Substitutions in a minibinder against a treble clef zinc finger protein

The target was a treble clef zinc finger domain-containing protein from Bacillota.

Target sequence: MPQNQEKEVICMKRLTEQNKLINRFPEITEEFDAEKNTIDINSLSYGSGKKVWWKCPNCGQPWEAAIFNRTLNNQGCPYCASKNPKASAVNCVATRLPHLLPFWDYNRNGDVTPWNTCHQSHKKVWWICPDNSEHRYLASVQLRSKGFGKCPICKKEKRGQRKNKKRKGKE

Starting binder sequence: GIEEFPPGMQRLLRRLLRALRTDIDEAEEYLEFFYLFEEEGGLSDPRLRRRMREILEEAERIVRRRRQ

Folding the sequences together gives this model.
């Protein structure tokens, strides 16, 4: 017998109803972006390596991913990812945190801008202290979004002043 | 070794190799995926396609031996 006979159960050679993407993983097929894709979704197996366009039901952003990364690696929308999300018009600092824009240090951050940085980013960027514009400091975007990541220079000056006054008063 | 493959493939290959030792039914499910992937042309790098084929052939031998 040919070598293909020895793989009768294990080695699927072609598209079947059981291995079609739409039948095996129906939950993600609504995310297939029919407007951006030219390939027929019914012609795809769940194991295909073809990169196709998806549209996120949560944020509406399109992205490309290989079929198998969606089905077997659980790769979801990169803009809604909990770890290292990509910046988009929906999730960037400029859109989600407009109150922080006056305190973004554009000169020091250079090509890193509020429009290309996700509001949940753990990346540390340069900020202008709201209380003293001479203070410039690094803090993560994600912490600033939660009201943390305040100016450490102000904290150091405050602590130093308090300690100096306390020691002078005792002496 | 497996480090040469794209990250998505590395993850799936590691799962296949683990399943070959621990759960042969699961290993067969990963083999089905790899054959579907290879049938569409597989990886673009011919050297990696050849290495993938070698890995899959060994995996099939292991599964066949376990099923006897």
């Amino acid at each position: 017998m040919p070598q293909n006979q020895e793989k009768e159960v294990i080695c699927m050679k072609r598209l079947t109803e059981q291995n079609k993407l739409i039948n095996r993983f129906p939950e993600i097929t609504e995310e297939f972006d029919a407007e951006k894709n030219t390939i027929d979704i019914n012609s795809l197996s769940y194991g295909s390596g073809k990169k196709v366009w998806w549209k996120c039901p949560n944020c509406g952003q399109p992205w490309e991913a290989a079929i198998f990364n969606r089905t077997l690696n659980n790769q979801g929308c990169p803009y809604c990812a909990s770890k290292n999300p990509k910046a988009s018009a929906v999730n960037c600092v400029a859109t989600r945190l407009p109150h922080l824009l006056p305190f973004w240090d554009y000169n020091r951050n250079g090509d890193v801008t509020p429009w290309n940085t996700c509001h949940q980013s753990h990346k540390k960027v340069w900020w202008i202290c709201p209380d003293n514009s001479e203070h410039r400091y690094l803090a993560s975007v994600q912490l600033r979004s939660k009201g943390f990541g305040k100016c450490p220079i102000c904290k150091k000056e405050k602590r130093g002043q308090r300690k100096n006054k306390k020691r002078k008063g005792k002496e | 070794g497996i480090e040469e493959f794209p990250p998505g493939m590395q993850r799936l290959l590691r799962r296949l190799l683990r399943a070959l030792r621990t759960d042969i039914d699961e290993a067969e499910e990963y083999l089905e995926f790899f054959y579907l992937f290879e049938e569409e042309g597989g990886l673009s790098d011919p050297r990696l396609r050849r290495r993938m084929r070698e890995i899959l052939e060994e995996a099939e031998r292991i599964v066949r031996r376990r099923r006897q």

All structures and binding outcomes reported here were predicted by computation, and none was measured in an assay.

The first design combined Leu12→Phe, Glu32→Arg and Tyr35→Phe. In the binder's first helix, Leu12 lay against target Phe68, Leu72 and Asn73; in its second, Glu32 hydrogen-bonded to target Tyr46 and Tyr35 touched target Cys11. Predicted binding was severely impaired, and the starting design remained the incumbent. The variant could not be placed reliably on the target. Crowding by the larger Phe12 or loss of the Glu32 hydrogen bond may have contributed.

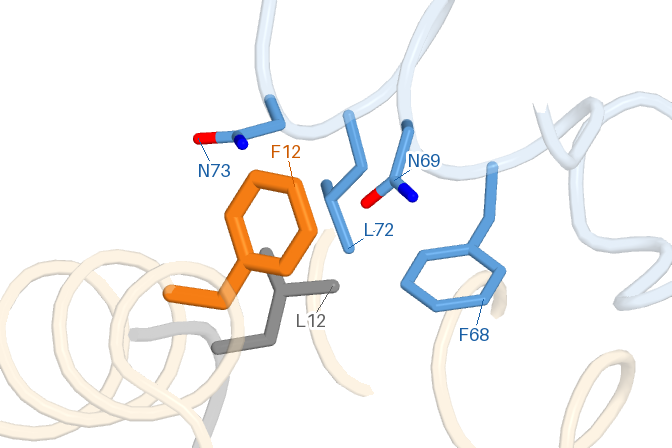
Leu12→Phe is shown with target Phe68, Leu72 and Asn73, with the old side chain gray, the new one orange and target residues blue. These views use one predicted model apiece and draw its polar contacts as dashes; the discussion ignores those that don't recur across predictions.

The second design paired Met9→Ile with Phe33→Tyr. Met9, in the first helix, touched target Phe68, while Phe33, in the second, rested on target Gly47, Phe68 and Leu72. Against the incumbent, the pair was predicted to lose heavily on binding. Its contacts were uncertain. A hydroxyl at position 33 could have been costly to bury on this nonpolar patch, although neither substitution was tested alone.

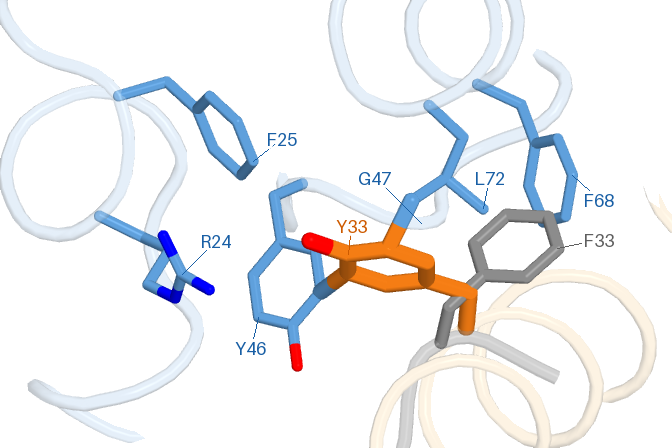
Phe33→Tyr is shown with target Gly47, Phe68 and Leu72.

The third design carried Arg15→Val, Leu31→Phe and Leu36→Pro. Arg15 hydrogen-bonded to the target's Asn73 and Leu72 backbone, Leu31 grazed target Ile10, and Leu36 sat against target Asn19, Ser45 and Tyr46. According to the prediction, this variant bound far worse than the incumbent. No dependable arrangement emerged. Valine lacks arginine's hydrogen-bonding group, and proline may have both distorted the second helix and left leucine's space unfilled.

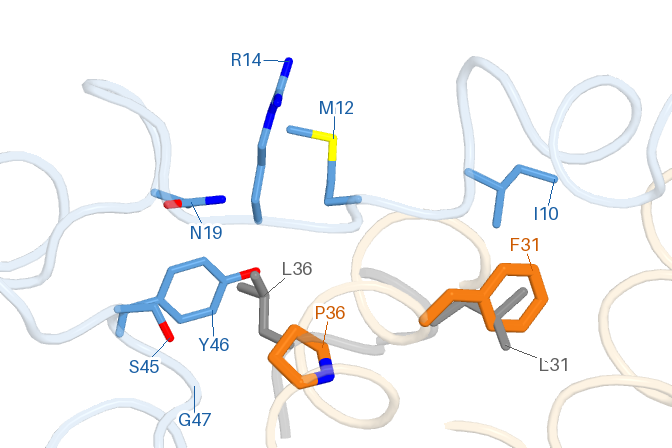
Leu36→Pro and Leu31→Phe are overlaid on the incumbent's pose, with target Ile10, Asn19, Ser45 and Tyr46.

The fourth design introduced Leu12→Ile, Leu36→Val and Glu60→Asp. Leu12 occupied the target's Phe68 patch and Leu36 the surface around its Tyr46, whereas Glu60, in the third helix, had no lasting target contact. Computed affinity worsened sharply. The new contacts could not be assigned, but both leucine replacements branch close to the backbone, which may have suited the helices and their packing less well.

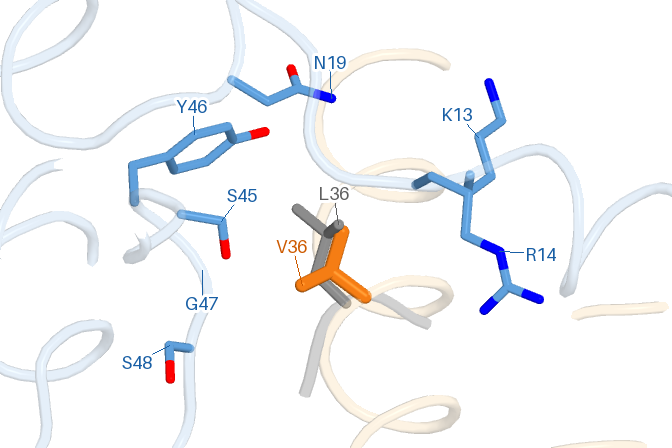
Leu36→Val is shown with target Asn19, Ser45 and Tyr46.

The fifth design joined Glu40→Leu to Glu60→Asn. Glu40, in the loop after the second helix, hydrogen-bonded to target Ser48 and formed a salt bridge with target Lys50; Glu60 lay outside the interface. With these substitutions, the complex was expected to form far less readily. Its geometry was unresolved, but leucine's inability to make either polar interaction offered a plausible explanation.

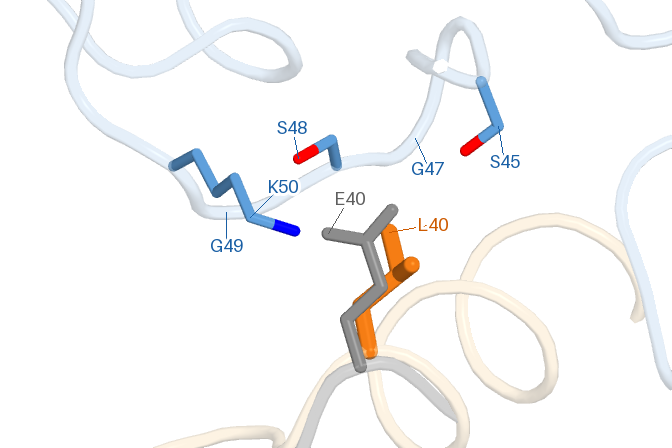
Glu40→Leu is overlaid on the incumbent's pose, with target Ser48, Gly49 and Lys50.

The sixth design combined Arg11→His with Leu12→Phe. Arg11 only brushed target Asn69 and Asn73, while Leu12 packed against target Phe68, Leu72 and Asn73. Modelled binding was greatly impaired, and the binder found no convincing position. Phe12 had now appeared in two poor designs, suggesting that a ring fitted this site badly, although it had other substitutions beside it each time.

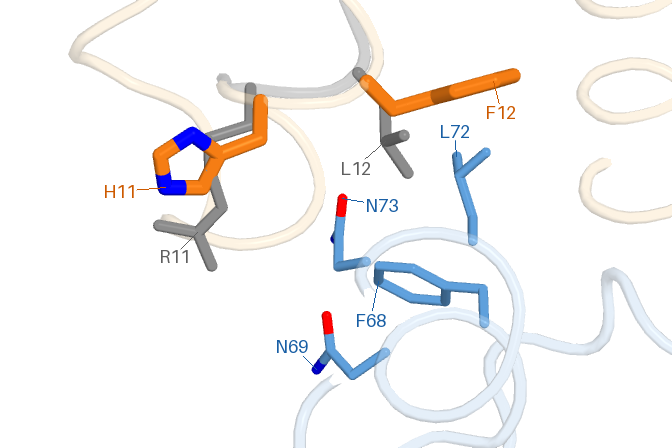
Leu12→Phe and Arg11→His are shown with target Phe68, Asn69, Leu72 and Asn73.

The seventh design carried Glu40→Trp and Arg64→Tyr. Glu40 engaged target Ser48 and Lys50, and Arg64, in the third helix, had no consistent partner on the target. Against the incumbent, this design lost by a wide margin in predicted binding. No trustworthy complex was obtained. A bulky, uncharged indole presumably could not replace the acid beside the target's lysine.

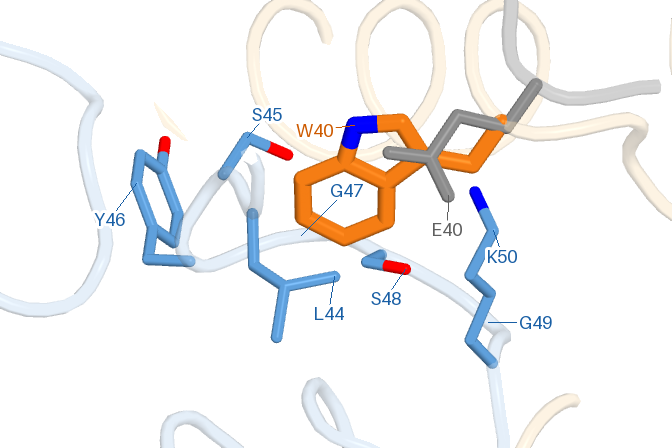
Glu40→Trp is overlaid on the incumbent's pose, with target Ser48, Gly49 and Lys50.

The eighth design paired Phe33→Thr with Glu39→Trp. Phe33 covered target Gly47, Phe68 and Leu72, while Glu39, late in the second helix, lay against target Lys13 and Arg14 and hydrogen-bonded to the latter's backbone. The prediction had this variant binding much worse than the incumbent. Its interface remained undefined. Threonine may have been too small and polar for its patch, or tryptophan too bulky for its site.

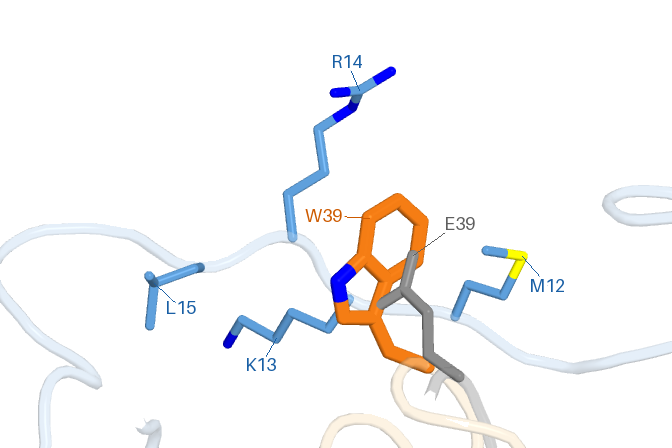
Glu39→Trp is shown with target Met12, Lys13 and Arg14.

The ninth design introduced Met9→Tyr and Tyr35→Met, at positions that touched target Phe68 and Cys11, respectively. Predicted affinity fell steeply. The new side chains could not be located with confidence. Tyrosine may have been too large at position 9, or position 35 may have missed its ring, and the two effects could not be separated.

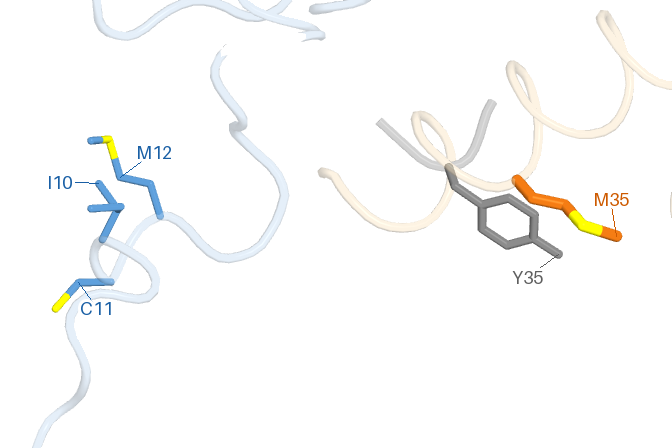
Tyr35→Met is shown with target Ile10, Cys11 and Met12.

The tenth design combined Met9→Gln, Phe33→Ile and Glu39→Asp. Met9 and Phe33 both met target Phe68, and Glu39 reached target Lys13 and Arg14. After these changes, the complex was predicted to form much less readily. No clear binding mode appeared. A polar amide at position 9 and a smaller side chain at 33 plausibly eroded the nonpolar packing around target Phe68.

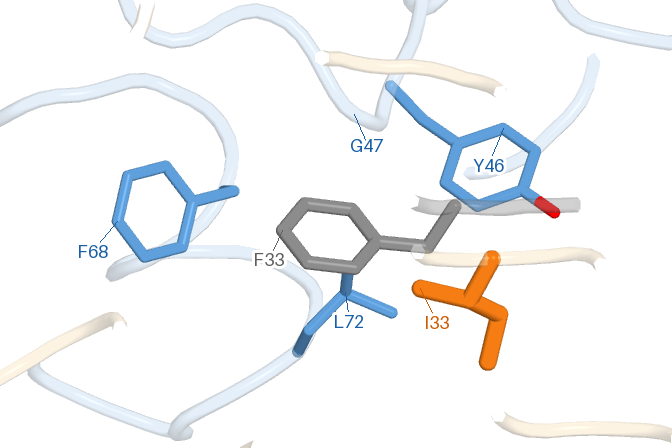
Phe33→Ile is shown with target Tyr46, Gly47, Phe68 and Leu72.

The eleventh design altered the second helix with Glu32→Ile, Tyr35→Leu and Phe37→Val. Glu32 bonded to target Tyr46, Tyr35 touched target Cys11, and Phe37 lay on target Gly49 and Phe68. Computed binding was badly impaired, and the binder's placement was uncertain. Isoleucine could not keep the hydrogen bond, and valine was probably too short to span the surface that Phe37 had covered.

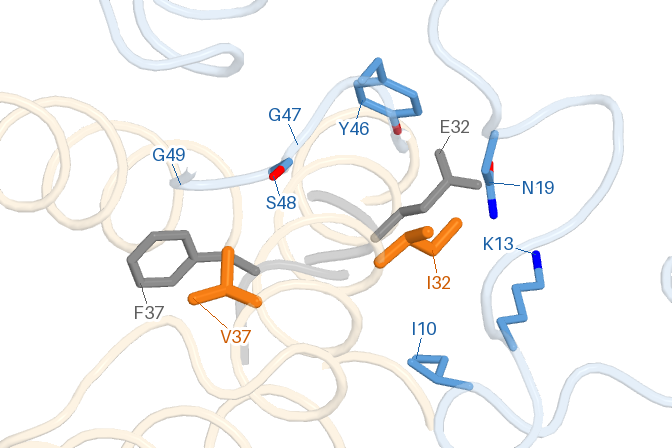
Glu32→Ile and Phe37→Val are shown with target Tyr46, Gly47 and Gly49.

The twelfth design carried Leu12→Tyr, Glu29→Leu and Glu32→Lys. Leu12 sat on the target's Phe68 patch, while Glu29 skimmed target Tyr46 and Glu32 hydrogen-bonded to it. Against the incumbent, the variant was expected to lose badly on binding. It yielded no reliable contacts. The result was consistent with a poor fit for rings at position 12, though removing two acids may also have mattered.

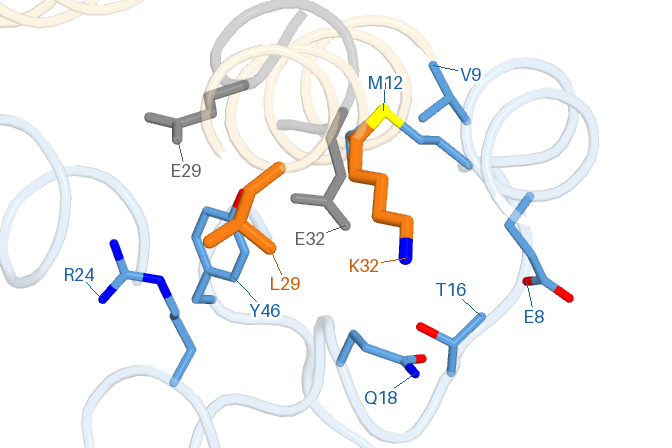
Glu32→Lys and Glu29→Leu are shown with target Met12, Arg24 and Tyr46.

The thirteenth design brought together Arg15→Tyr, Glu32→Ile and Glu40→Leu. All three original residues made hydrogen bonds: Arg15 to target Leu72 and Asn73, Glu32 to target Tyr46, and Glu40 to target Ser48. According to the prediction, binding was far weaker than the incumbent's. No credible pose was found, perhaps because several polar links, including the salt bridge to target Lys50, were removed at once.

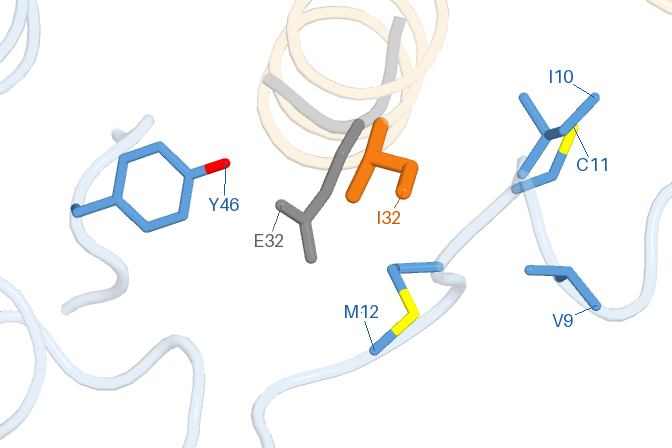
Glu32→Ile is overlaid on the incumbent's pose, with target Ile10, Cys11 and Tyr46.

The fourteenth design introduced Leu31→Ile, Glu32→Ile and Phe37→Arg. Leu31 lightly touched target Ile10, Glu32 engaged target Tyr46, and Phe37 covered target Gly49 and Phe68. Modelled affinity dropped greatly, and the interface could not be defined. Arginine may have placed a charge where nonpolar packing was needed, although Ile32 had also featured in two earlier poor designs.

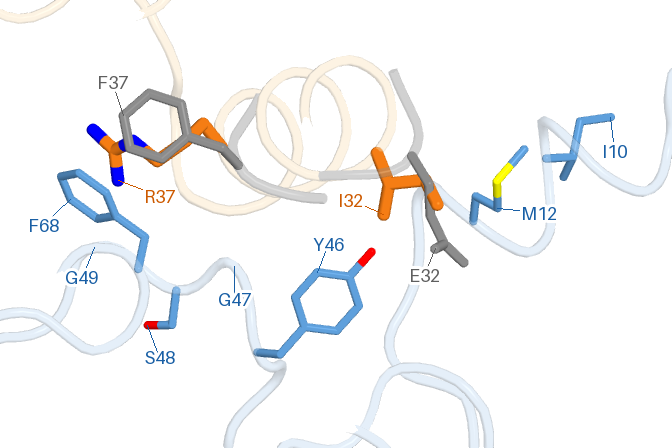
Phe37→Arg and Glu32→Ile are shown with target Tyr46, Gly49 and Phe68.

The fifteenth design paired Glu39→Ala with Glu40→Asp. Glu39 contacted target Lys13 and Arg14, and Glu40 engaged target Ser48 and Lys50. With this pair, the complex was expected to form more readily, and the design became the incumbent, carrying both substitutions forward. Ala39 exchanged its predecessor's contacts for one with target Met12. Asp40 kept the hydrogen bond and salt bridge, packed against target Lys50 and added a hydrogen bond to the target's Gly49 backbone. Binder Tyr35 and Leu36 also gained contact with target Lys13. The shorter side chains may have allowed a closer fit while preserving the charge at position 40, but neither could be credited alone.

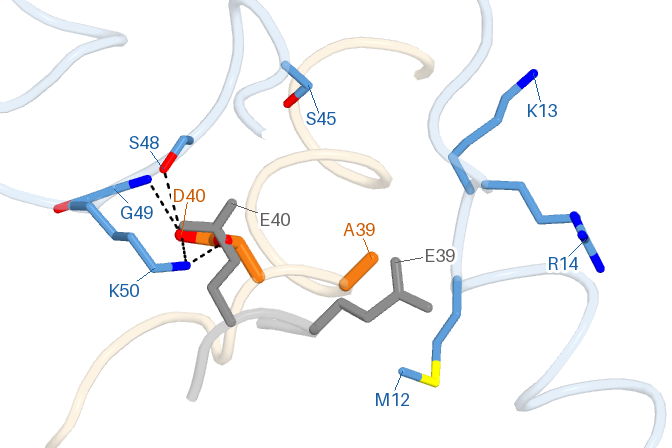
Glu40→Asp and Glu39→Ala are shown with target Met12, Lys13, Ser48, Gly49 and Lys50.

The sixteenth design applied Tyr35→Met and Asp40→Tyr to the new incumbent. Tyr35 touched target Cys11 and Lys13, and Asp40 engaged target Ser48, Gly49 and Lys50. Predicted binding was severely impaired, with no well-defined complex. Every design lacking an acid at position 40 had fared similarly, which suggested that the salt bridge mattered, though Met35 had also appeared in an earlier loss.

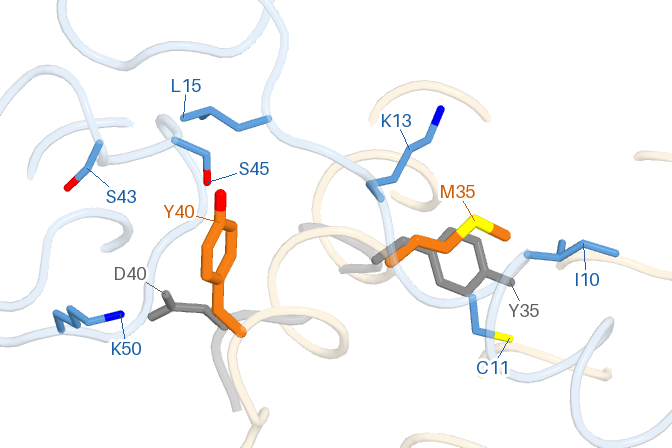
Asp40→Tyr and Tyr35→Met are overlaid on the incumbent's pose, with target Cys11, Lys13 and Lys50.

The seventeenth design combined Pro6→Glu, Met9→Ile and Phe37→Tyr. Pro6, in the loop before the first helix, had no persistent target contact; Met9 touched target Phe68, and Phe37 lay on target Gly49 and Phe68. Against the incumbent, this design was predicted to win on binding, and all three substitutions were kept. Glu6 grazed target Phe68 and Asn69, while Ile9 and Tyr37 retained their predecessors' partners. Binder Leu36 gained contact with target Gly47, Tyr35 lost target Lys13, and Asp40 now bonded to the target's Gly49 backbone through its own backbone. These small shifts did not clearly explain the gain. The tolerance of Ile9 here did suggest that Phe33→Tyr had been the liability in the second design.

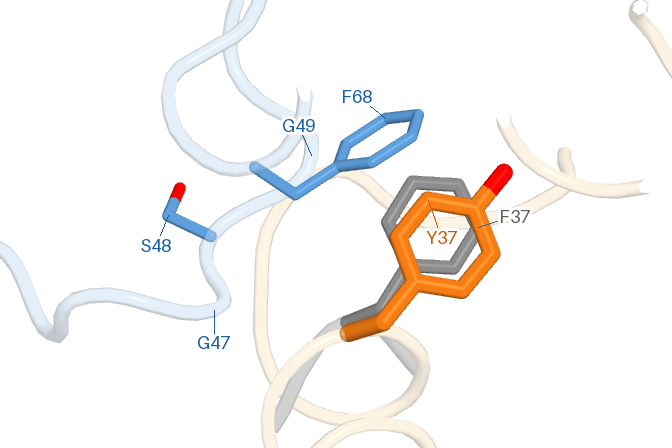
Phe37→Tyr is shown with target Gly47, Ser48, Gly49 and Phe68.

The seventeenth design was the best overall and was predicted to bind far better than the starting design. It carried Pro6→Glu, Met9→Ile, Phe37→Tyr, Glu39→Ala and Glu40→Asp.

Final binder sequence: GIEEFEPGIQRLLRRLLRALRTDIDEAEEYLEFFYLYEADGGLSDPRLRRRMREILEEAERIVRRRRQ

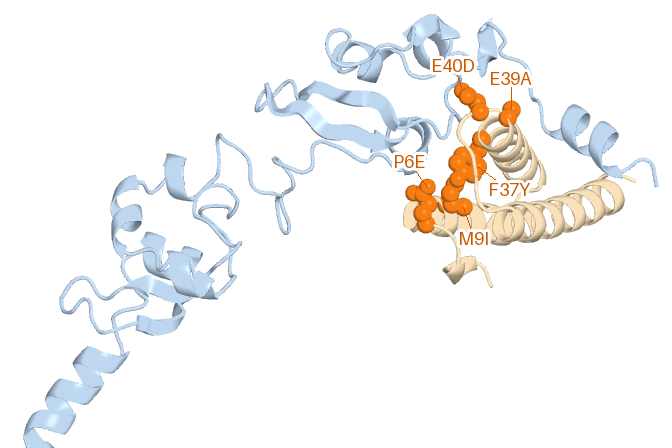
The final complex is shown with the target pale blue, the binder pale orange and the side chains that differ from the start as orange spheres.

The predictions favored a binder that surrounded target Phe68 and Leu72 with well-fitted, largely nonpolar side chains: isoleucine or methionine at position 9, leucine at 12, phenylalanine at 33, and tyrosine or phenylalanine at 37. Binder Leu36 covered the target's Lys13, Asn19 and Ser45 to Gly47. Polar links completed the interface, with the binder's Gly8 backbone bonding to target Asn73 and its Arg15 to the target's Leu72 backbone. An acid was favored at position 40, facing target Ser48 to Lys50, and did best as aspartate alongside Ala39.

The predictions disfavored designs with a ring or isoleucine at binder position 12, any tested replacement of Arg15, Phe33 or Leu36, glutamine or tyrosine at 9, a nonaromatic residue at 37, or an uncharged one at 40. Binder Glu32 and Tyr35 were not among the main final contacts, yet every design that changed them also fared poorly. Because substitutions were always made in groups, these preferences for individual positions remained inferences.